# A helical minibinder against a DUF3876 protein

The starting design was a 92-residue minibinder that rested its first and third helices against the strands and loops of its target, a DUF3876 domain-containing protein from Bacteroidales.

Target sequence: MYRKEYIPAQAVDSNFRMADLQGRWKNSFGSPEVEVVRSGHGYRITYSYKTGVSITTRLFRYGGTVFFNLYGWIAIYYDPLRDVLTLSTEGDYYRVED

Starting binder: QTEEEEEEEEDERLQRKYMAKQGRIYRRLPRVLQHPTSGSVAEAKRILAELRRLRAEIRRGMANSNPRVRASAIQGANNLIDAAEQYLRIAQ

Predicted structure:
């Protein structure tokens, strides 16, 4: 598990469903946009770079924490009160509603 | 200490080794993909070659490892190889 970068200041709340993560998410500091979608019986996350390149991989859940393997394991935290998604390597993401 | 425990310890050692090698690469490619410059095609080609060598090294080094642990280690390299190949198709 890769955990060196960003951990939310508040306690991680595991009282959310994987479905709550679905949607498009934007980071304030120029990190690639991410999208979470349901795919079959699971969930996938897609990184989209400004060049048009995208990378998609599966999400996994262990003990209330969500992970994915992009270039090593990356943890995802979610705060349902603020609707903020935190990626351990990129920081906070905010939902794009359009 | 059981034989199963020794195999798990070896798998963990190999994972740490390959995570470290991937770590030396992983910030270079995302920067190219997010903020390309005139040298980005050449840099992406170099990174792709490094990733392909690493993937081959993982395949050989983890040949006797737990199949799921091995597949996980290879998937990290595969994700970045795919991204580099996509970029080169777009940029060339």
């Amino acid at each position: 598990m890769y955990r060196k970068e960003y951990i939310p200041a508040q306690a991680v709340d595991s009282n959310f469903r994987m479905a709550d993560l679905q949607g498009r998410w934007k980071n304030s500091f120029g990190s690639p946009e991410v999208e979470v979608v349901r795919s079959g019986h699971g969930y996938r996350i897609t990184y989209s770079y400004k060049t048009g390149v995208s990378i998609t991989t599966r999400l996994f859940r262990y003990g209330g924490t969500v992970f994915f393997n992009l270039y090593g394991w990356i943890a995802i935290y979610y705060d349902p009160l603020r609707d903020v998604l935190t990626l351990s390597t990129e920081g906070d993401y905010y939902r794009v509603e359009d | 200490q059981t034989e199963e425990e020794e195999e798990e310890e070896e798998d963990e050692r190999l994972q740490r080794k390959y995570m470290a090698k991937q770590g030396r690469i992983y910030r270079r490619l995302p920067r190219v993909l997010q903020h390309p410059t005139s040298g980005s095609v050449a840099e992406a080609k170099r990174i792709l070659a490094e990733l392909r060598r690493l993937r081959a090294e993982i395949r050989r080094g983890m040949a006797n490892s737990n199949p799921r642990v091995r597949a996980s280690a290879i998937q990290g390299a595969n994700n970045l190889i795919d991204a580099a190949e996509q970029y080169l198709r777009i940029a060339q």

The binder's Leu33, Gln34, Pro36 and Tyr87 gathered around the target's turn from Tyr49 to Val53. Its Tyr26 and Leu80 met target Tyr71 on another loop, while helix 3 ran across the strand carrying target Ile55.

All structures and outcomes here came from computation, not measurement. Each mutant carried one substitution, made in the best design so far and judged against it.

## Helix 1 and the target's loops

Binding by the Y26F mutant was predicted to trail far behind that of the starting design. Binder Tyr26 had leaned on target Tyr71, and without its hydroxyl the binder could not be placed reliably. Phenylalanine keeps the ring, so that contact alone did not explain the loss.

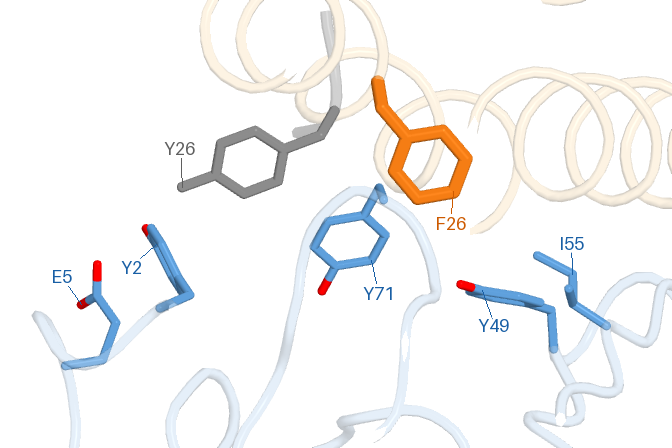
Y26F laid onto the earlier pose, with the old side chain gray, the new one orange and target residues, including Tyr49 and Tyr71, blue. Each close-up shows one of several predicted models, with close polar atoms joined by dashes; the text goes by what most predictions agree on, which may be fewer bonds.

In the Q22L mutant, the modelled bond with the target was stronger than in the starting design. Binder Gln22 had only grazed target Tyr71 and Gly72, whereas leucine settled against Tyr71, probably offering the ring a better nonpolar partner. Binder Met19 also reached Tyr71, and binder Tyr26 met target Leu70. Q22L was carried forward.

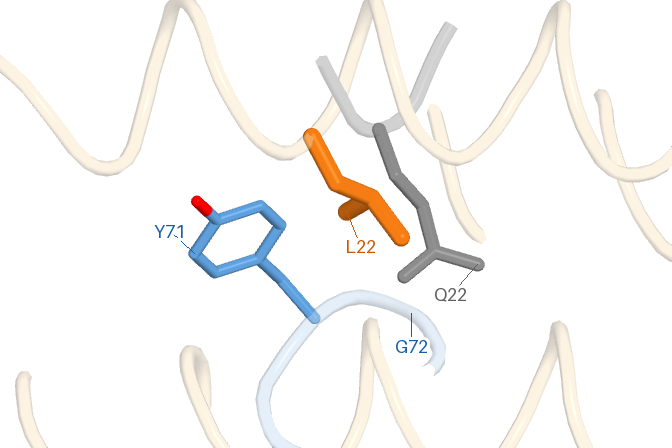
Q22L beside target Tyr71 and Gly72.

What L33R did to predicted binding was weaken it severely. Binder Leu33 had nestled against target Tyr49 and Val53 while its backbone hydrogen-bonded to Thr51. With arginine, no dependable pose emerged, suggesting that a long, charged side chain suited this nonpolar patch poorly.

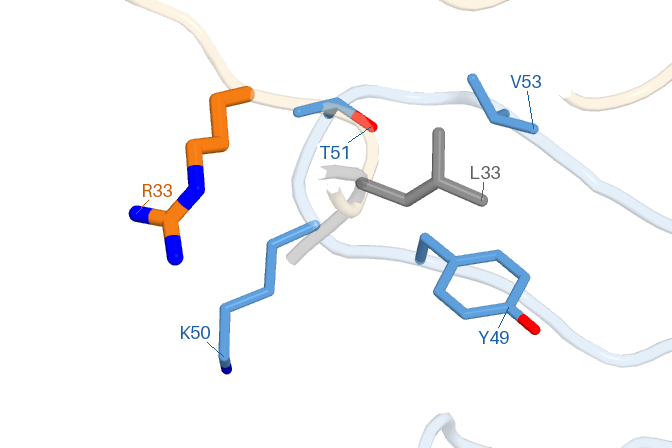
L33R laid onto the earlier pose, near target Tyr49, Lys50, Thr51 and Val53.

## A binder loop outside the interface

The N64H mutant's affinity was estimated to be higher than that of the best design so far. Neither asparagine nor histidine at this loop position kept in touch with the target. Elsewhere, binder Met19 shifted from target Tyr71 to Trp73, but the contacts gave no clear reason for the gain. N64H was kept alongside Q22L.

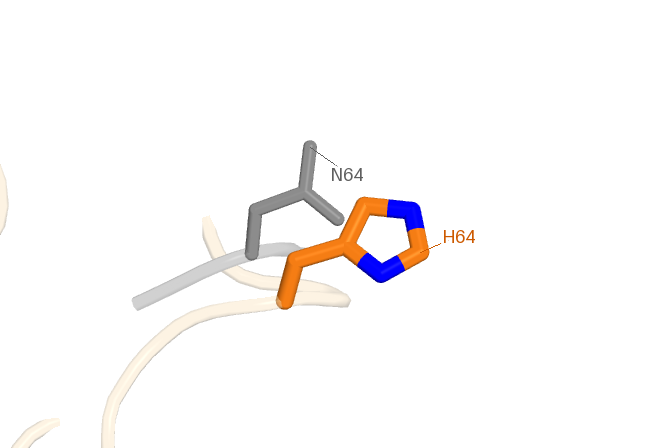
N64H, with no target residue close enough to be drawn.

## Where helices 1 and 3 meet the target

Computed binding by the A83L mutant resembled that of the best design so far. On helix 3, Ala83 had touched target Ile55, and leucine extended that reach to Tyr49, Val53 and Ser54. There was apparently room for a larger side chain, but the added contact brought no advantage, and alanine stayed.

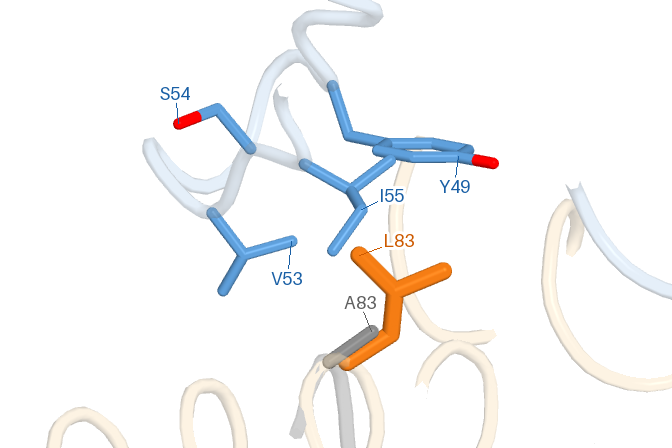
A83L among target Tyr49, Val53, Ser54 and Ile55.

In the L80Q mutant, the predicted bond was much weaker than in the best design so far. Glutamine still lay against target Tyr71, as binder Leu80 had. Binder Gln75 gained a hydrogen bond to target Asn69, but binder Met19 lost hold of target Gly72 and Trp73. A polar amide was probably a poor replacement for leucine's hydrocarbon beside the ring.

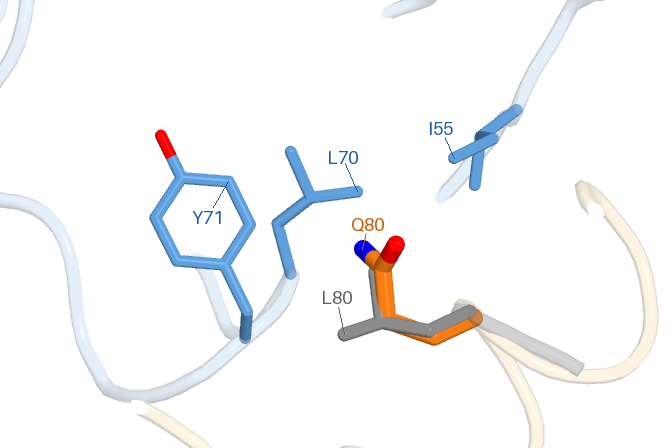
L80Q beside target Ile55, Leu70 and Tyr71.

L33E sharply weakened modelled binding. As with arginine, replacing the binder leucine that met target Tyr49 and Val53 left the complex without a trustworthy arrangement. Since opposite charges fared alike, the likely problem was the loss of a hydrophobic side chain.

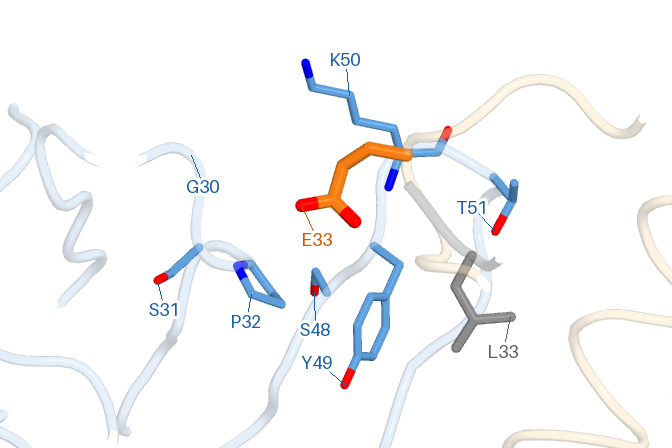
L33E laid onto the earlier pose, near target Pro32, Tyr49, Lys50 and Thr51.

The G76N mutant's affinity was estimated to be far below that of the best design so far. Gly76, on helix 3, had skimmed target Asn69, Leu70 and Tyr71. Asparagine hydrogen-bonded to Asn69 and pressed on Leu70, but the backbone of binder Ser72 lost its own bond to Asn69. Glycine's lack of a side chain may have let the helix sit close to this loop.

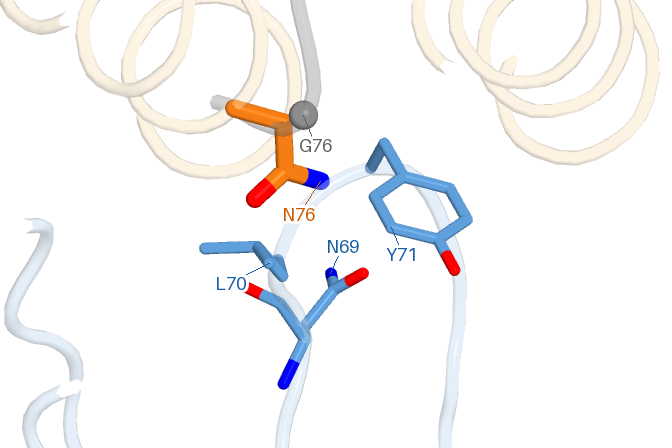
G76N facing target Asn69, Leu70 and Tyr71.

## Helix 1 and the target's aromatic residues

Binding by the Y26H mutant was predicted to trail that of the best design so far. By this stage, binder Tyr26 hydrogen-bonded to target Tyr49 and rested on Leu70 and Tyr71. Histidine kept only Tyr71, although binder Gln34 regained a contact with target Pro32. The smaller ring seemed unable to span the site.

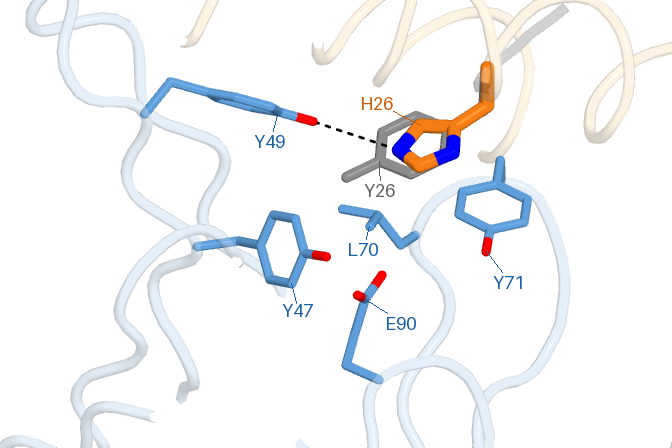
Y26H near target Tyr49, Leu70 and Tyr71.

In the M19F mutant, the computed bond was stronger than in the best design so far. Binder Met19 had lain against target Gly72 and Trp73, and phenylalanine held on to these while adding Tyr71. A broad, rigid ring plausibly covered this aromatic stretch better than a flexible chain. M19F joined Q22L and N64H.

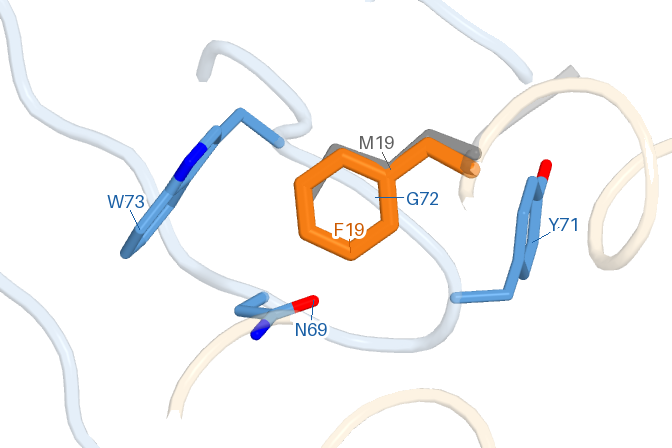
M19F beside target Tyr71, Gly72 and Trp73.

The predicted effect of Y26V was to weaken binding. Valine still touched target Tyr71 but gave up tyrosine's contact with Leu70 and its hydrogen bond to Tyr49. Polar histidine and nonpolar valine thus lost the same interactions, which pointed to tyrosine's reach and hydroxyl. Why phenylalanine had fared worse still, in an earlier design, remained unclear.

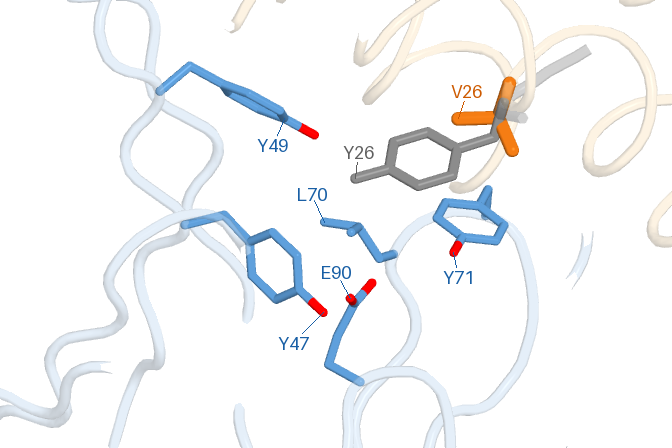
Y26V near target Tyr49, Leu70 and Tyr71.

## Along the length of helix 1

The E9A mutant's estimated affinity was close to that of the best design so far. Near the start of helix 1, neither glutamate nor alanine made lasting contact with the target, so the charge probably mattered little. The substitution was not kept.

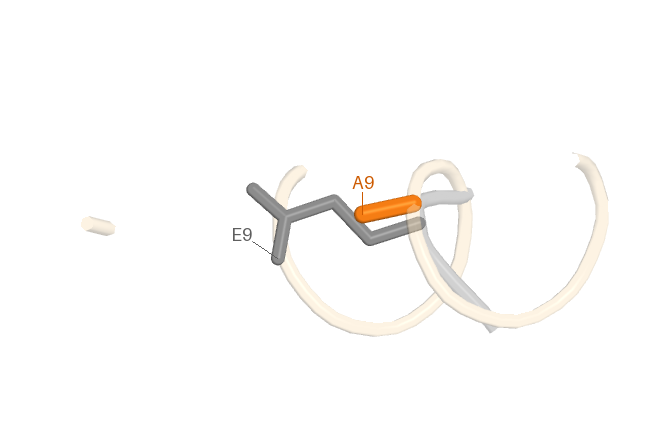
E9A, with no target residue near enough to appear.

Modelled binding by the V32P mutant fell far short of that of the best design so far. Binder Val32 had only brushed target Thr51, yet proline left the binder with no convincing placement. Proline lacks a backbone amide hydrogen and constrains the chain, so it may have distorted the helix just before binder Leu33 and Gln34.

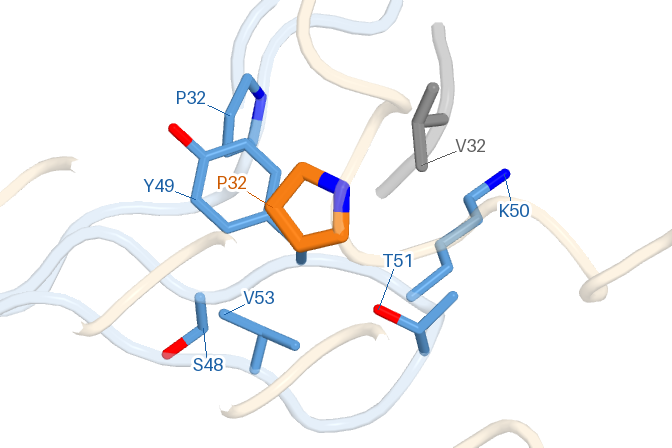
V32P laid onto the earlier pose, near target Tyr49, Lys50, Thr51 and Val53.

In the F19H mutant, the bond was expected to be weaker than in the best design so far. Histidine retained target Tyr71 and Gly72 but lost Trp73, while binder Leu22 renewed a lapsed contact with Tyr71. A ring alone was apparently not enough, and phenylalanine's larger, less polar surface probably suited the tryptophan better.

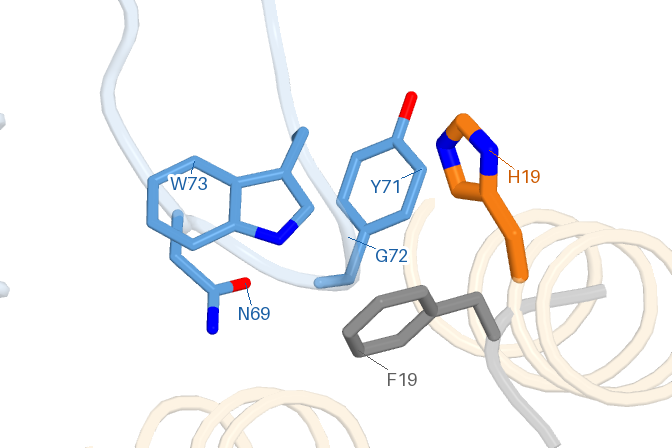
F19H beside target Tyr71, Gly72 and Trp73.

## Helix 3 across the target's strands

What N79L did to computed binding was weaken it. Binder Asn79 had sat against target Ile55 and Leu70 and hydrogen-bonded to the backbone of Asn69 and Leu70. Leucine preserved the packing, and binder Leu22 again met target Tyr71, but the hydrogen bonds vanished. Their loss was the likely cost.

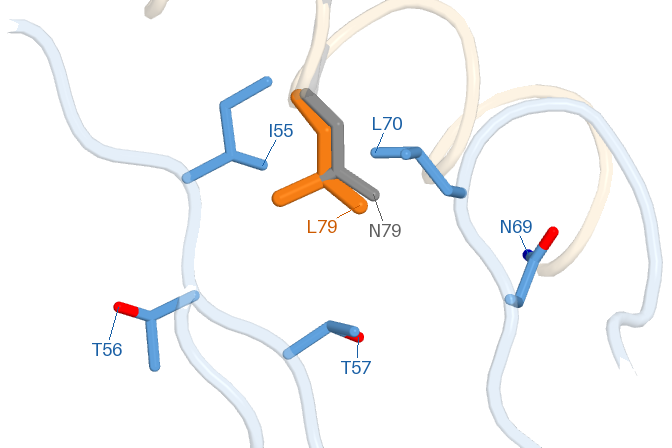
N79L among target Ile55, Thr57, Asn69 and Leu70.

The N79H mutant's affinity was estimated to be about level with that of the best design so far. Histidine kept asparagine's packing and hydrogen bonds and also reached target Thr57. Binder Gln75 bonded to target Asn69, while binder Tyr26 slipped off target Leu70. The contrast with leucine supported a need for hydrogen bonding here, and asparagine stayed.

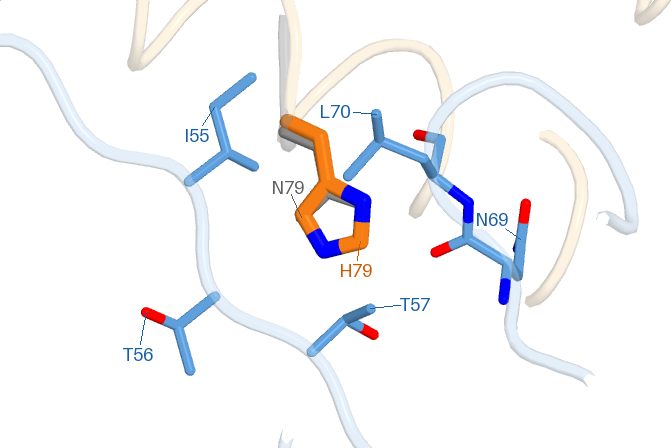
N79H among target Ile55, Thr57, Asn69 and Leu70.

Predicted binding by the Y87I mutant lagged far behind that of the best design so far. Binder Tyr87 had rested on target Thr51, whereas isoleucine merely grazed Val53. On helix 1, Leu33 lost its bond to the backbone of target Thr51, and Gln34 lost its bond to target Gly30 and its contact with Tyr49. The tyrosine may therefore have helped seat both helices around the target's turn.

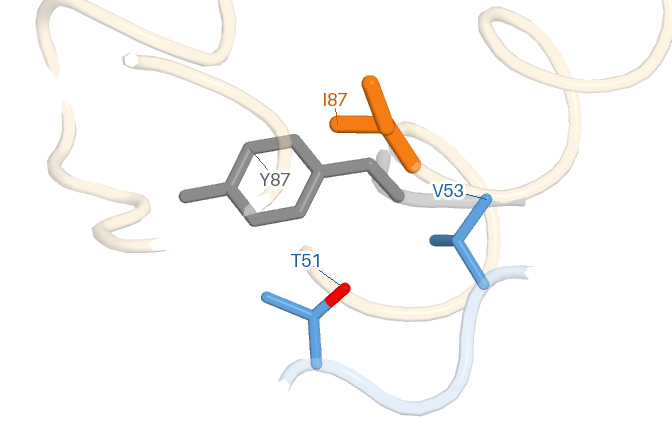
Y87I beside target Thr51 and Val53.

## The whole interface

The best design overall combined M19F, Q22L and N64H. It was predicted to bind far better than the starting design, with a confidently modelled interface.

Final binder: QTEEEEEEEEDERLQRKYFAKLGRIYRRLPRVLQHPTSGSVAEAKRILAELRRLRAEIRRGMAHSNPRVRASAIQGANNLIDAAEQYLRIAQ

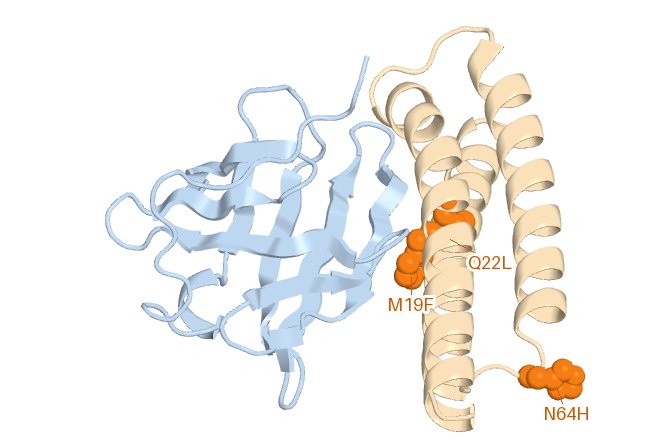
The final complex, with the target pale blue, the binder pale orange and the side chains from M19F, Q22L and N64H as orange spheres.

Around the target's Leu70 to Trp73, the predictions favored aromatic and nonpolar side chains on the binder: phenylalanine at 19, leucine at 80, and tyrosine at 26, which could also hydrogen-bond to target Tyr49. Leucine was preferred at 22, though its contact came and went, and histidine at 64 helped for no evident reason.

At the turn around target Thr51, they favored the binder's hydrophobic Leu33 and aromatic Tyr87, with Gln34 bonding to the target backbone. Binder position 79 called for a side chain able to both pack and hydrogen-bond, either asparagine or histidine, while 83 accepted alanine or leucine.

The changes to avoid in the binder, by these predictions, were charge at 33, proline at 32, a polar amide at 80, added bulk at Gly76, a purely nonpolar side chain at 79, and smaller replacements for the aromatic residues at 19, 26 and 87.